Substitutions in a minibinder against a Nocardia recombinase domain

The starting design was a helical minibinder of 81 residues, set against a resolvase/invertase-type recombinase catalytic domain-containing protein from Nocardia mangyaensis.

Target: MKPTAIGYLRSDISGTAQNWDEIRIRSLAKRYGYDLAKTIVCTPRTSDPITRLITTAHRTAAETVFTPHLAHLGTELPNALIRTCDVITVNDENTYARTYFVFASPTVIT

Starting design: NNMTDKEVMKRILELLEKNEPEIYEMLKEEHPEIYEKMKEVKDLSEEEVYELIQKFQQLVGKNHDLFMAYKKVSKEIMKEA

In silico complex, binder last:
């Protein structure tokens, strides 16, 4: 049985590449063996987009979120998200595995 | 979940050995420093456990086969809790 994933992007960050970003999300999700339930498209005016993303992940039983790159999620990988789902960035094909550790909470260190 | 980070890390390695033997051997052969610290996690200080977790998660992010194995064994651990 294939695991479920959802896509996530901000249209203002994707800009004219939005259709391409949605295609690449679907393509990588397929290549990695996921059933991509939907892609959430947000804008800067979307209220509380990370909570919407987490709620949608629960509703779809998604294990993994695909996004073009981390900037779509903010300046850092949200802790509430990575404790719920894996995150895969499509542009560099990098995986941020869901954390089950207390001390290993993702933090911003610049 | 009542498991400490040391208990989770130890259980991950045990389940990799049991259920993902090719990944277990890859970790042992290609990443011996991480592997040895995982084996000895009980004896590590809290700072050393934190550093081990960071290194392990970085490795998971770079290696898709390890990521899939980690995901599988982590689901098993959550069922046990």

The binder's helices 1 and 4 gathered around Phe101 and Phe103 in a target loop. Helix 5 lay against the target's Ala97 and Tyr100 and formed salt bridges to its Glu63 and Asp86. All structures and binding changes described here were predicted by computation, and none was checked by measurement. Substituted residues always belong to the binder, and the partners they touch to the target.

The first mutant changed Gln57 to Glu and Gly61 to Arg in helix 4, and Tyr70 to Phe in helix 5. Gln57 had grazed the loop, Gly61 had shared a backbone hydrogen bond with Thr95, and Tyr70 had contacted Ala97 and Tyr100 and hydrogen-bonded to the Arg98 backbone. Predicted binding was reduced. The binder shifted, with Glu57 reaching Thr107, Arg61 meeting Asn94 and Tyr96, and Phe70 moving to Phe103. Losing the tyrosine hydroxyl may have loosened an anchor.

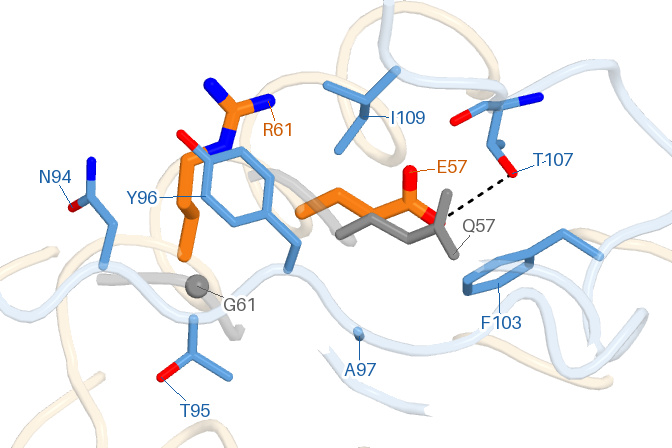
Gly61 to Arg and Gln57 to Glu near target Asn94, Tyr96 and Thr107, with old side chains gray, new ones orange and target residues blue. These views use one predicted model apiece and draw its polar contacts as dashes; the text follows the consensus of the predictions, so the two can differ.

Next came Val8 to Leu in helix 1, Gly61 to Leu, and Lys71 to Leu in helix 5. Val8 had touched Phe101, Gly61 had bonded to Thr95, and Lys71 had bridged Glu63 and Asp86. This mutant ranked far lower. No reliable pose emerged, perhaps because leucine cannot pair with the two acids.

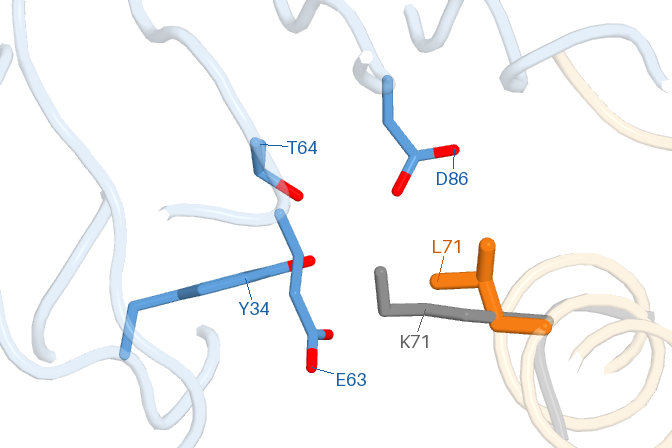
Lys71 to Leu, overlaid on the earlier pose near target Glu63 and Asp86.

Ile12 to Met in helix 1 was combined with Gln57 to Lys and Phe67 to Tyr in helix 5. Ile12 had rested on Phe101, Gln57 had skimmed the loop, and Phe67 had nestled against Asp86, Thr95 and Ala97. Predicted binding was greatly reduced. The binder's placement was uncertain, leaving no contacts to explain why.

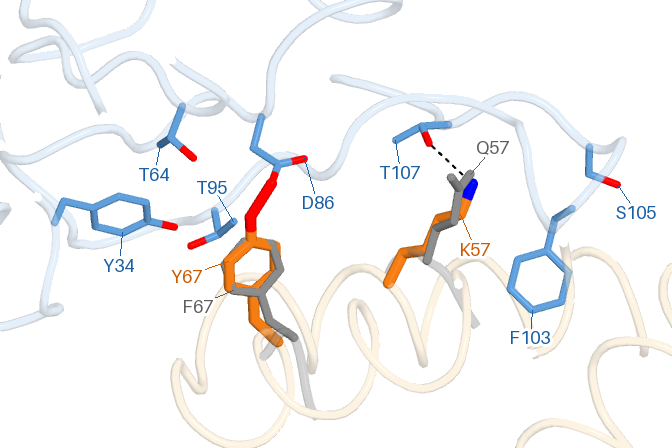
Phe67 to Tyr and Gln57 to Lys, with target Asp86, Thr95 and Phe103.

Phe67 to Tyr was then paired with Ile53 to Leu and Gln54 to Gly in helix 4. Ile53 had contacted Phe101, while Gln54 had brushed Phe103 and Ala104. The result was far inferior by the score, again without a dependable pose. The recurring tyrosine suggests little room for a hydroxyl, although glycine could also have weakened the helix.

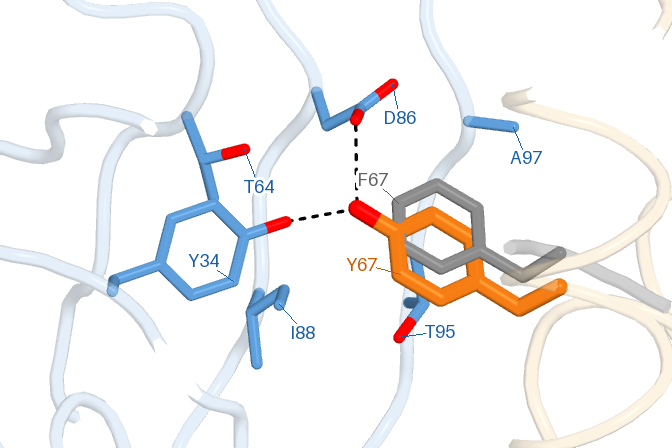
Phe67 to Tyr beside target Asp86, Thr95 and Ala97.

Another mutant carried Gln57 to Met, with Lys72 to Arg and Lys75 to Glu in helix 5. Gln57 had only skirted the loop, Lys72 had no lasting partner, and Lys75 had paired with Glu63. Predicted binding was essentially unchanged. Met57 settled on Ala97 and Phe101, Arg72 stayed free, and Glu75 lay near the like-charged Glu63. Better packing and charge repulsion may have cancelled, and the starting design was retained.

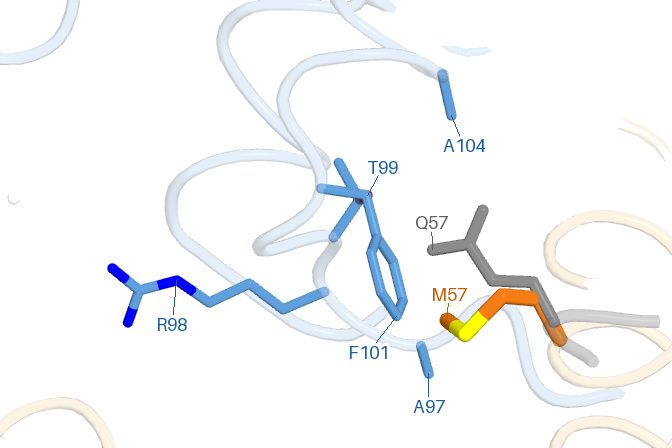
Gln57 to Met near target Ala97 and Phe101.

Gln57 to Asp was tried with Lys71 to Arg and Met78 to Leu in helix 5. Gln57 had made glancing contacts, Lys71 had held both acids, and Met78 had touched Tyr100. The set was predicted to be harmful. Asp57 hardly reached Phe101 and Leu78 kept Tyr100, but Arg71 traded its salt bridges for a hydrogen bond to Tyr34. Positive charge alone was apparently not enough there.

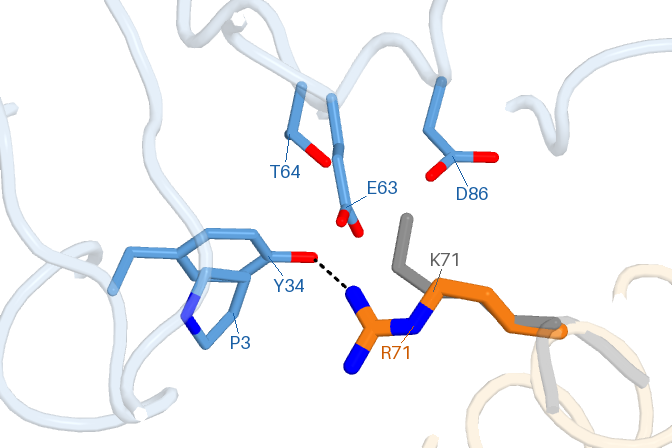
Lys71 to Arg among target Tyr34, Glu63 and Asp86.

The next substitutions were Asp5 to Asn in helix 1, Gln54 to Met, and His64 to Lys in helix 5. Asp5 had lain along Phe101 to Phe103, bonding to the backbone, Gln54 had brushed Phe103, and His64 had touched Tyr32. Predicted binding was improved, making this the best design so far. Asn5 kept the Val102 backbone bond, Met54 reached Ile109, and Lys64 had no stable partner. The binder's Gln57 gained a bond to the Ala97 backbone, while its Gly61 lost the one to Thr95. A neutral amide and an added nonpolar side chain may suit this hydrophobic stretch.

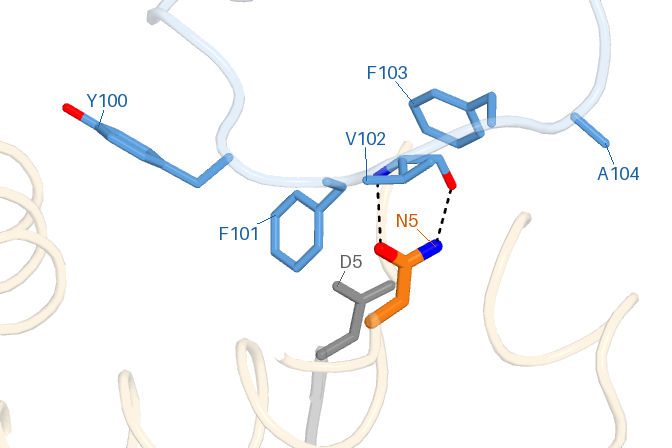
Asp5 to Asn alongside target Phe101, Val102 and Phe103.

On this new background came Ile53 to Leu, Phe67 to Val and Lys71 to Gly. Ile53 had contacted Phe101 and Phe103, Phe67 had covered Thr95 and Ala97, and Lys71 had bridged the acids. The mutant ranked much lower and could not be placed reliably. Shrinking two neighbors on helix 5 probably removed both packing and charge pairing.

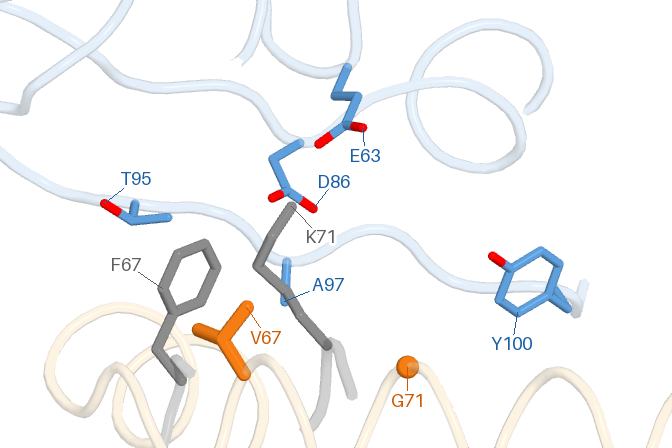
Phe67 to Val and Lys71 to Gly, with target Glu63, Asp86 and Ala97.

Val8 to Lys and Gln57 to Met were joined by Ser74 to Met in helix 5. Val8 had touched Phe101, Gln57 had bonded to the Ala97 backbone, and Ser74 had met Tyr100. Predicted binding was greatly improved, and this became the best design so far. Lys8 kept Phe101 and added a hydrogen bond to the Tyr100 backbone, Met57 lay on Ala97 and Phe101, and Met74 on Tyr100. The binder's Lys64 now touched Tyr32. Long, flexible side chains probably wrapped the aromatic rings better, though no single substitution can be credited.

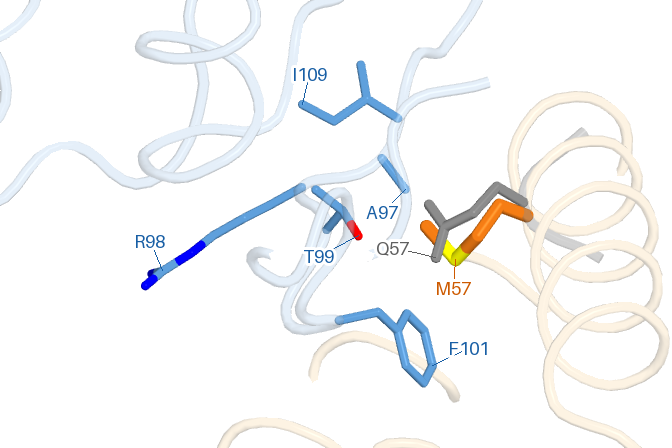
Gln57 to Met against target Ala97, Thr99 and Phe101.

That design then received Tyr50 to Lys in helix 4, Met57 to Tyr, and Met68 to Leu in helix 5. Tyr50 had contacted Phe103, Met57 had covered Ala97 and Phe101, and Met68 had grazed Tyr32. The mutant was inferior by the score. Lys50 and Leu68 kept those partners, and Tyr57 spread along the loop and bonded to the Arg98 backbone. The binder's Tyr70 lost that same bond and its Tyr100 contact, so the new ring may have displaced it.

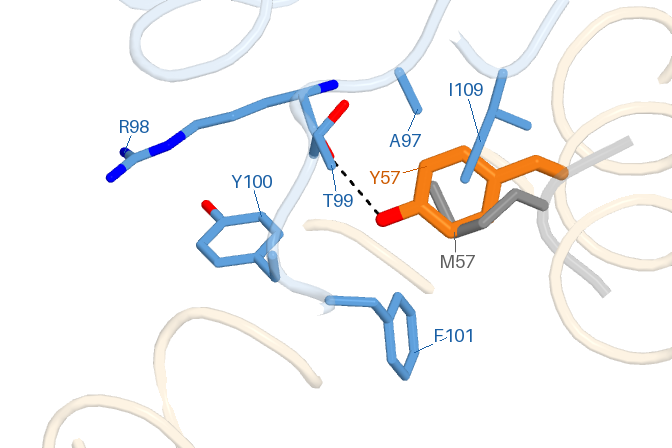
Met57 to Tyr beside target Ala97, Arg98 and Phe101.

Lys8 to Val and Lys64 to His, both reversions, accompanied Phe67 to His. Lys8 had bonded to the Tyr100 backbone, Lys64 had touched Tyr32, and Phe67 had reached Asp86, Thr95 and Ala97. Predicted binding was sharply reduced. His64 kept Tyr32, but Val8 lacked the backbone bond, and His67 hydrogen-bonded to Asp86 while losing Ala97. The polar ring seemed a poor replacement for nonpolar packing.

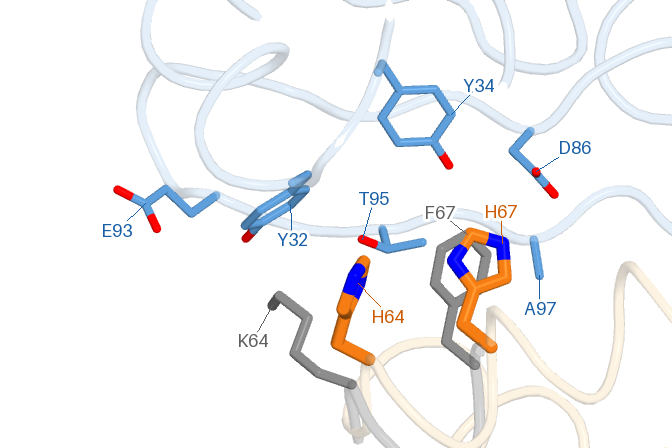
Phe67 to His and Lys64 to His, with target Tyr32, Asp86 and Thr95.

Asn5 to Asp, Met74 to Ser and Lys75 to Glu came next. Asn5 had bonded to the Val102 backbone, Met74 had rested on Tyr100, and Lys75 had paired with Glu63. Together they were predicted to be very harmful. The binder slid along the loop, taking Asp5 to Ala104 and Ser105, and Ser74 to Phe101 and Val102. Glu75 sat near Glu63, and this repulsion may have mattered more without Met74 holding Tyr100.

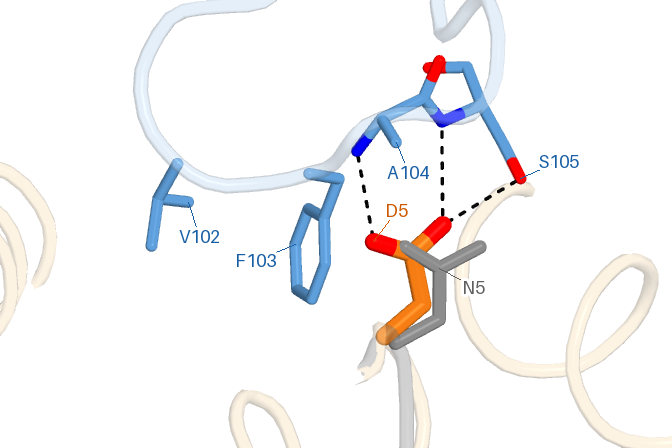
Asn5 to Asp near target Phe103, Ala104 and Ser105, with the old binder overlaid on the new pose.

A further mutant had Asn5 to Gln, Phe67 to Ser and Met78 to Leu. These positions had touched Phe101 and Val102, the patch around Thr95, and Tyr100, respectively. It ranked far lower, with no trustworthy pose. Leu78 had kept its contact earlier, so losing the Phe67 ring is a likelier cause.

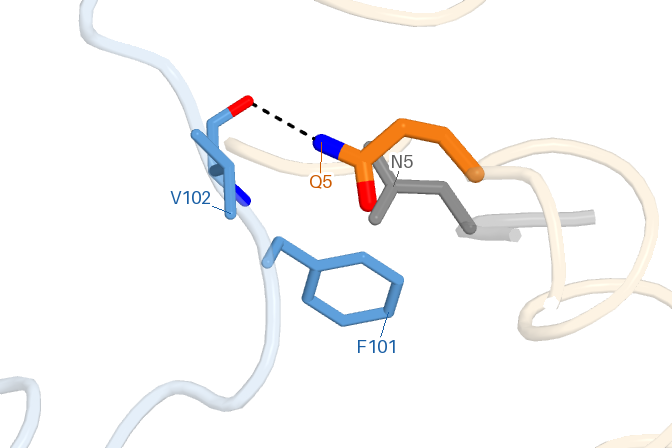
Asn5 to Gln beside target Phe101 and Val102.

Asn5 to Ser, Lys8 to Arg and Ile53 to Tyr altered three residues around Phe101, the first two also bonded to the loop backbone. Predicted binding was much reduced. All three kept their partners, so their own contacts do not explain the drop. Elsewhere, the binder's Met57 lost Phe101 and its Tyr70 lost the Arg98 bond, possibly through crowding by Tyr53.

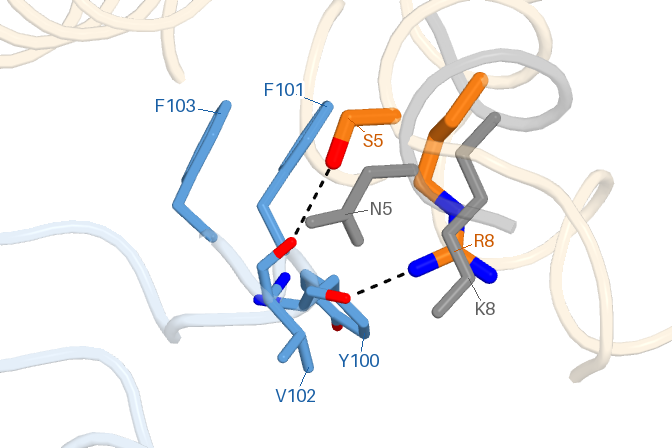
Asn5 to Ser and Lys8 to Arg along target Tyr100 to Phe103.

Met54 to Arg, Phe67 to Ala and Lys71 to Leu replaced residues that had contacted Phe103, the Thr95 patch and the two acids. This mutant was far inferior by the score. Its pose was unresolved, as with the earlier joint loss of the binder's Phe67 and Lys71, probably for the same reason.

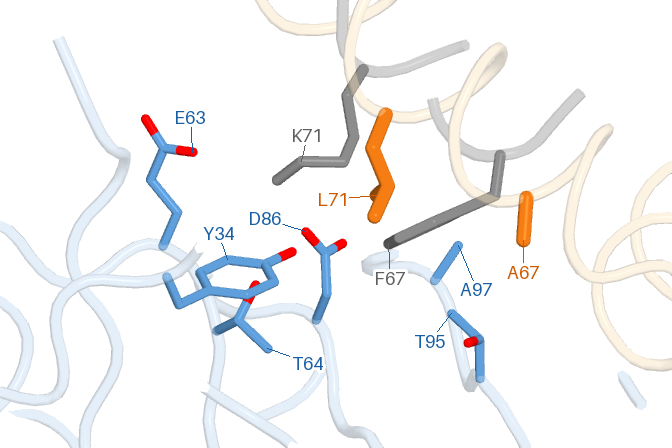
Lys71 to Leu and Phe67 to Ala near target Glu63, Asp86 and Thr95.

Gly61 to Lys was combined with Phe67 to His and Tyr70 to Phe. Gly61 had lightly touched Thr95, Phe67 had covered Thr95 and Ala97, and Tyr70 had bonded to the Arg98 backbone. Predicted binding was strongly reduced. Lys61 bonded to Asn94 and His67 to Asp86, while Phe70 kept only Tyr100. Positions 57, 67 and 70 all lost Ala97, which the new polar contacts apparently could not offset.

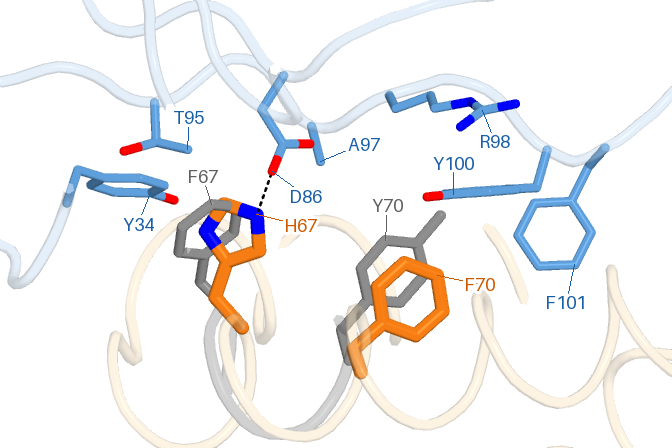
Phe67 to His and Tyr70 to Phe around target Asp86, Ala97 and Tyr100.

The best design overall carried Asp5 to Asn, Val8 to Lys, Gln54 to Met, Gln57 to Met, His64 to Lys and Ser74 to Met. It ranked far higher than the start, with a confidently predicted interface.

Final design: NNMTNKEKMKRILELLEKNEPEIYEMLKEEHPEIYEKMKEVKDLSEEEVYELIMKFMQLVGKNKDLFMAYKKVMKEIMKEA

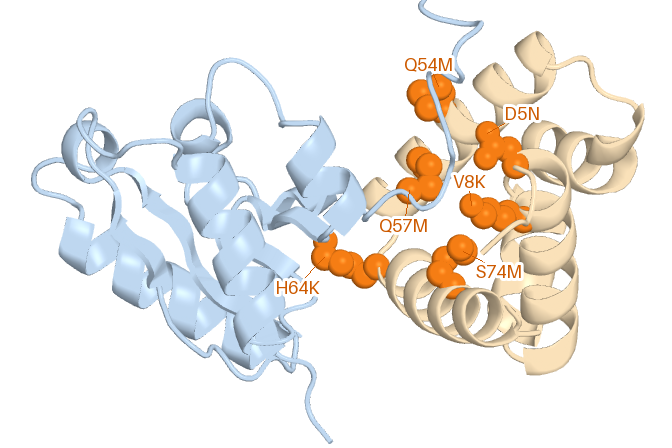
The final complex, with the target pale blue, the binder pale orange and side chains that differ from the start as orange spheres.

For this target, the predictions favor enclosing the aromatic loop with nonpolar side chains: binder Met9, Ile53 and Met57 on Phe101, Tyr50 and Met54 on Phe103, and Met74 and Met78 on Tyr100. They also favor hydrogen bonds from binder Asn5, Lys8 and Tyr70 to the loop backbone, and lysines at 71 and 75 facing the target's acids. Every mutant that replaced binder Phe67 ranked far lower, and every one that replaced Lys71 or Tyr70 ranked lower, although other substitutions always came with them. The predictions argue against small or polar residues at 67, an acid facing target Glu63, and bulky rings at 53 or 57 that may disturb Tyr70.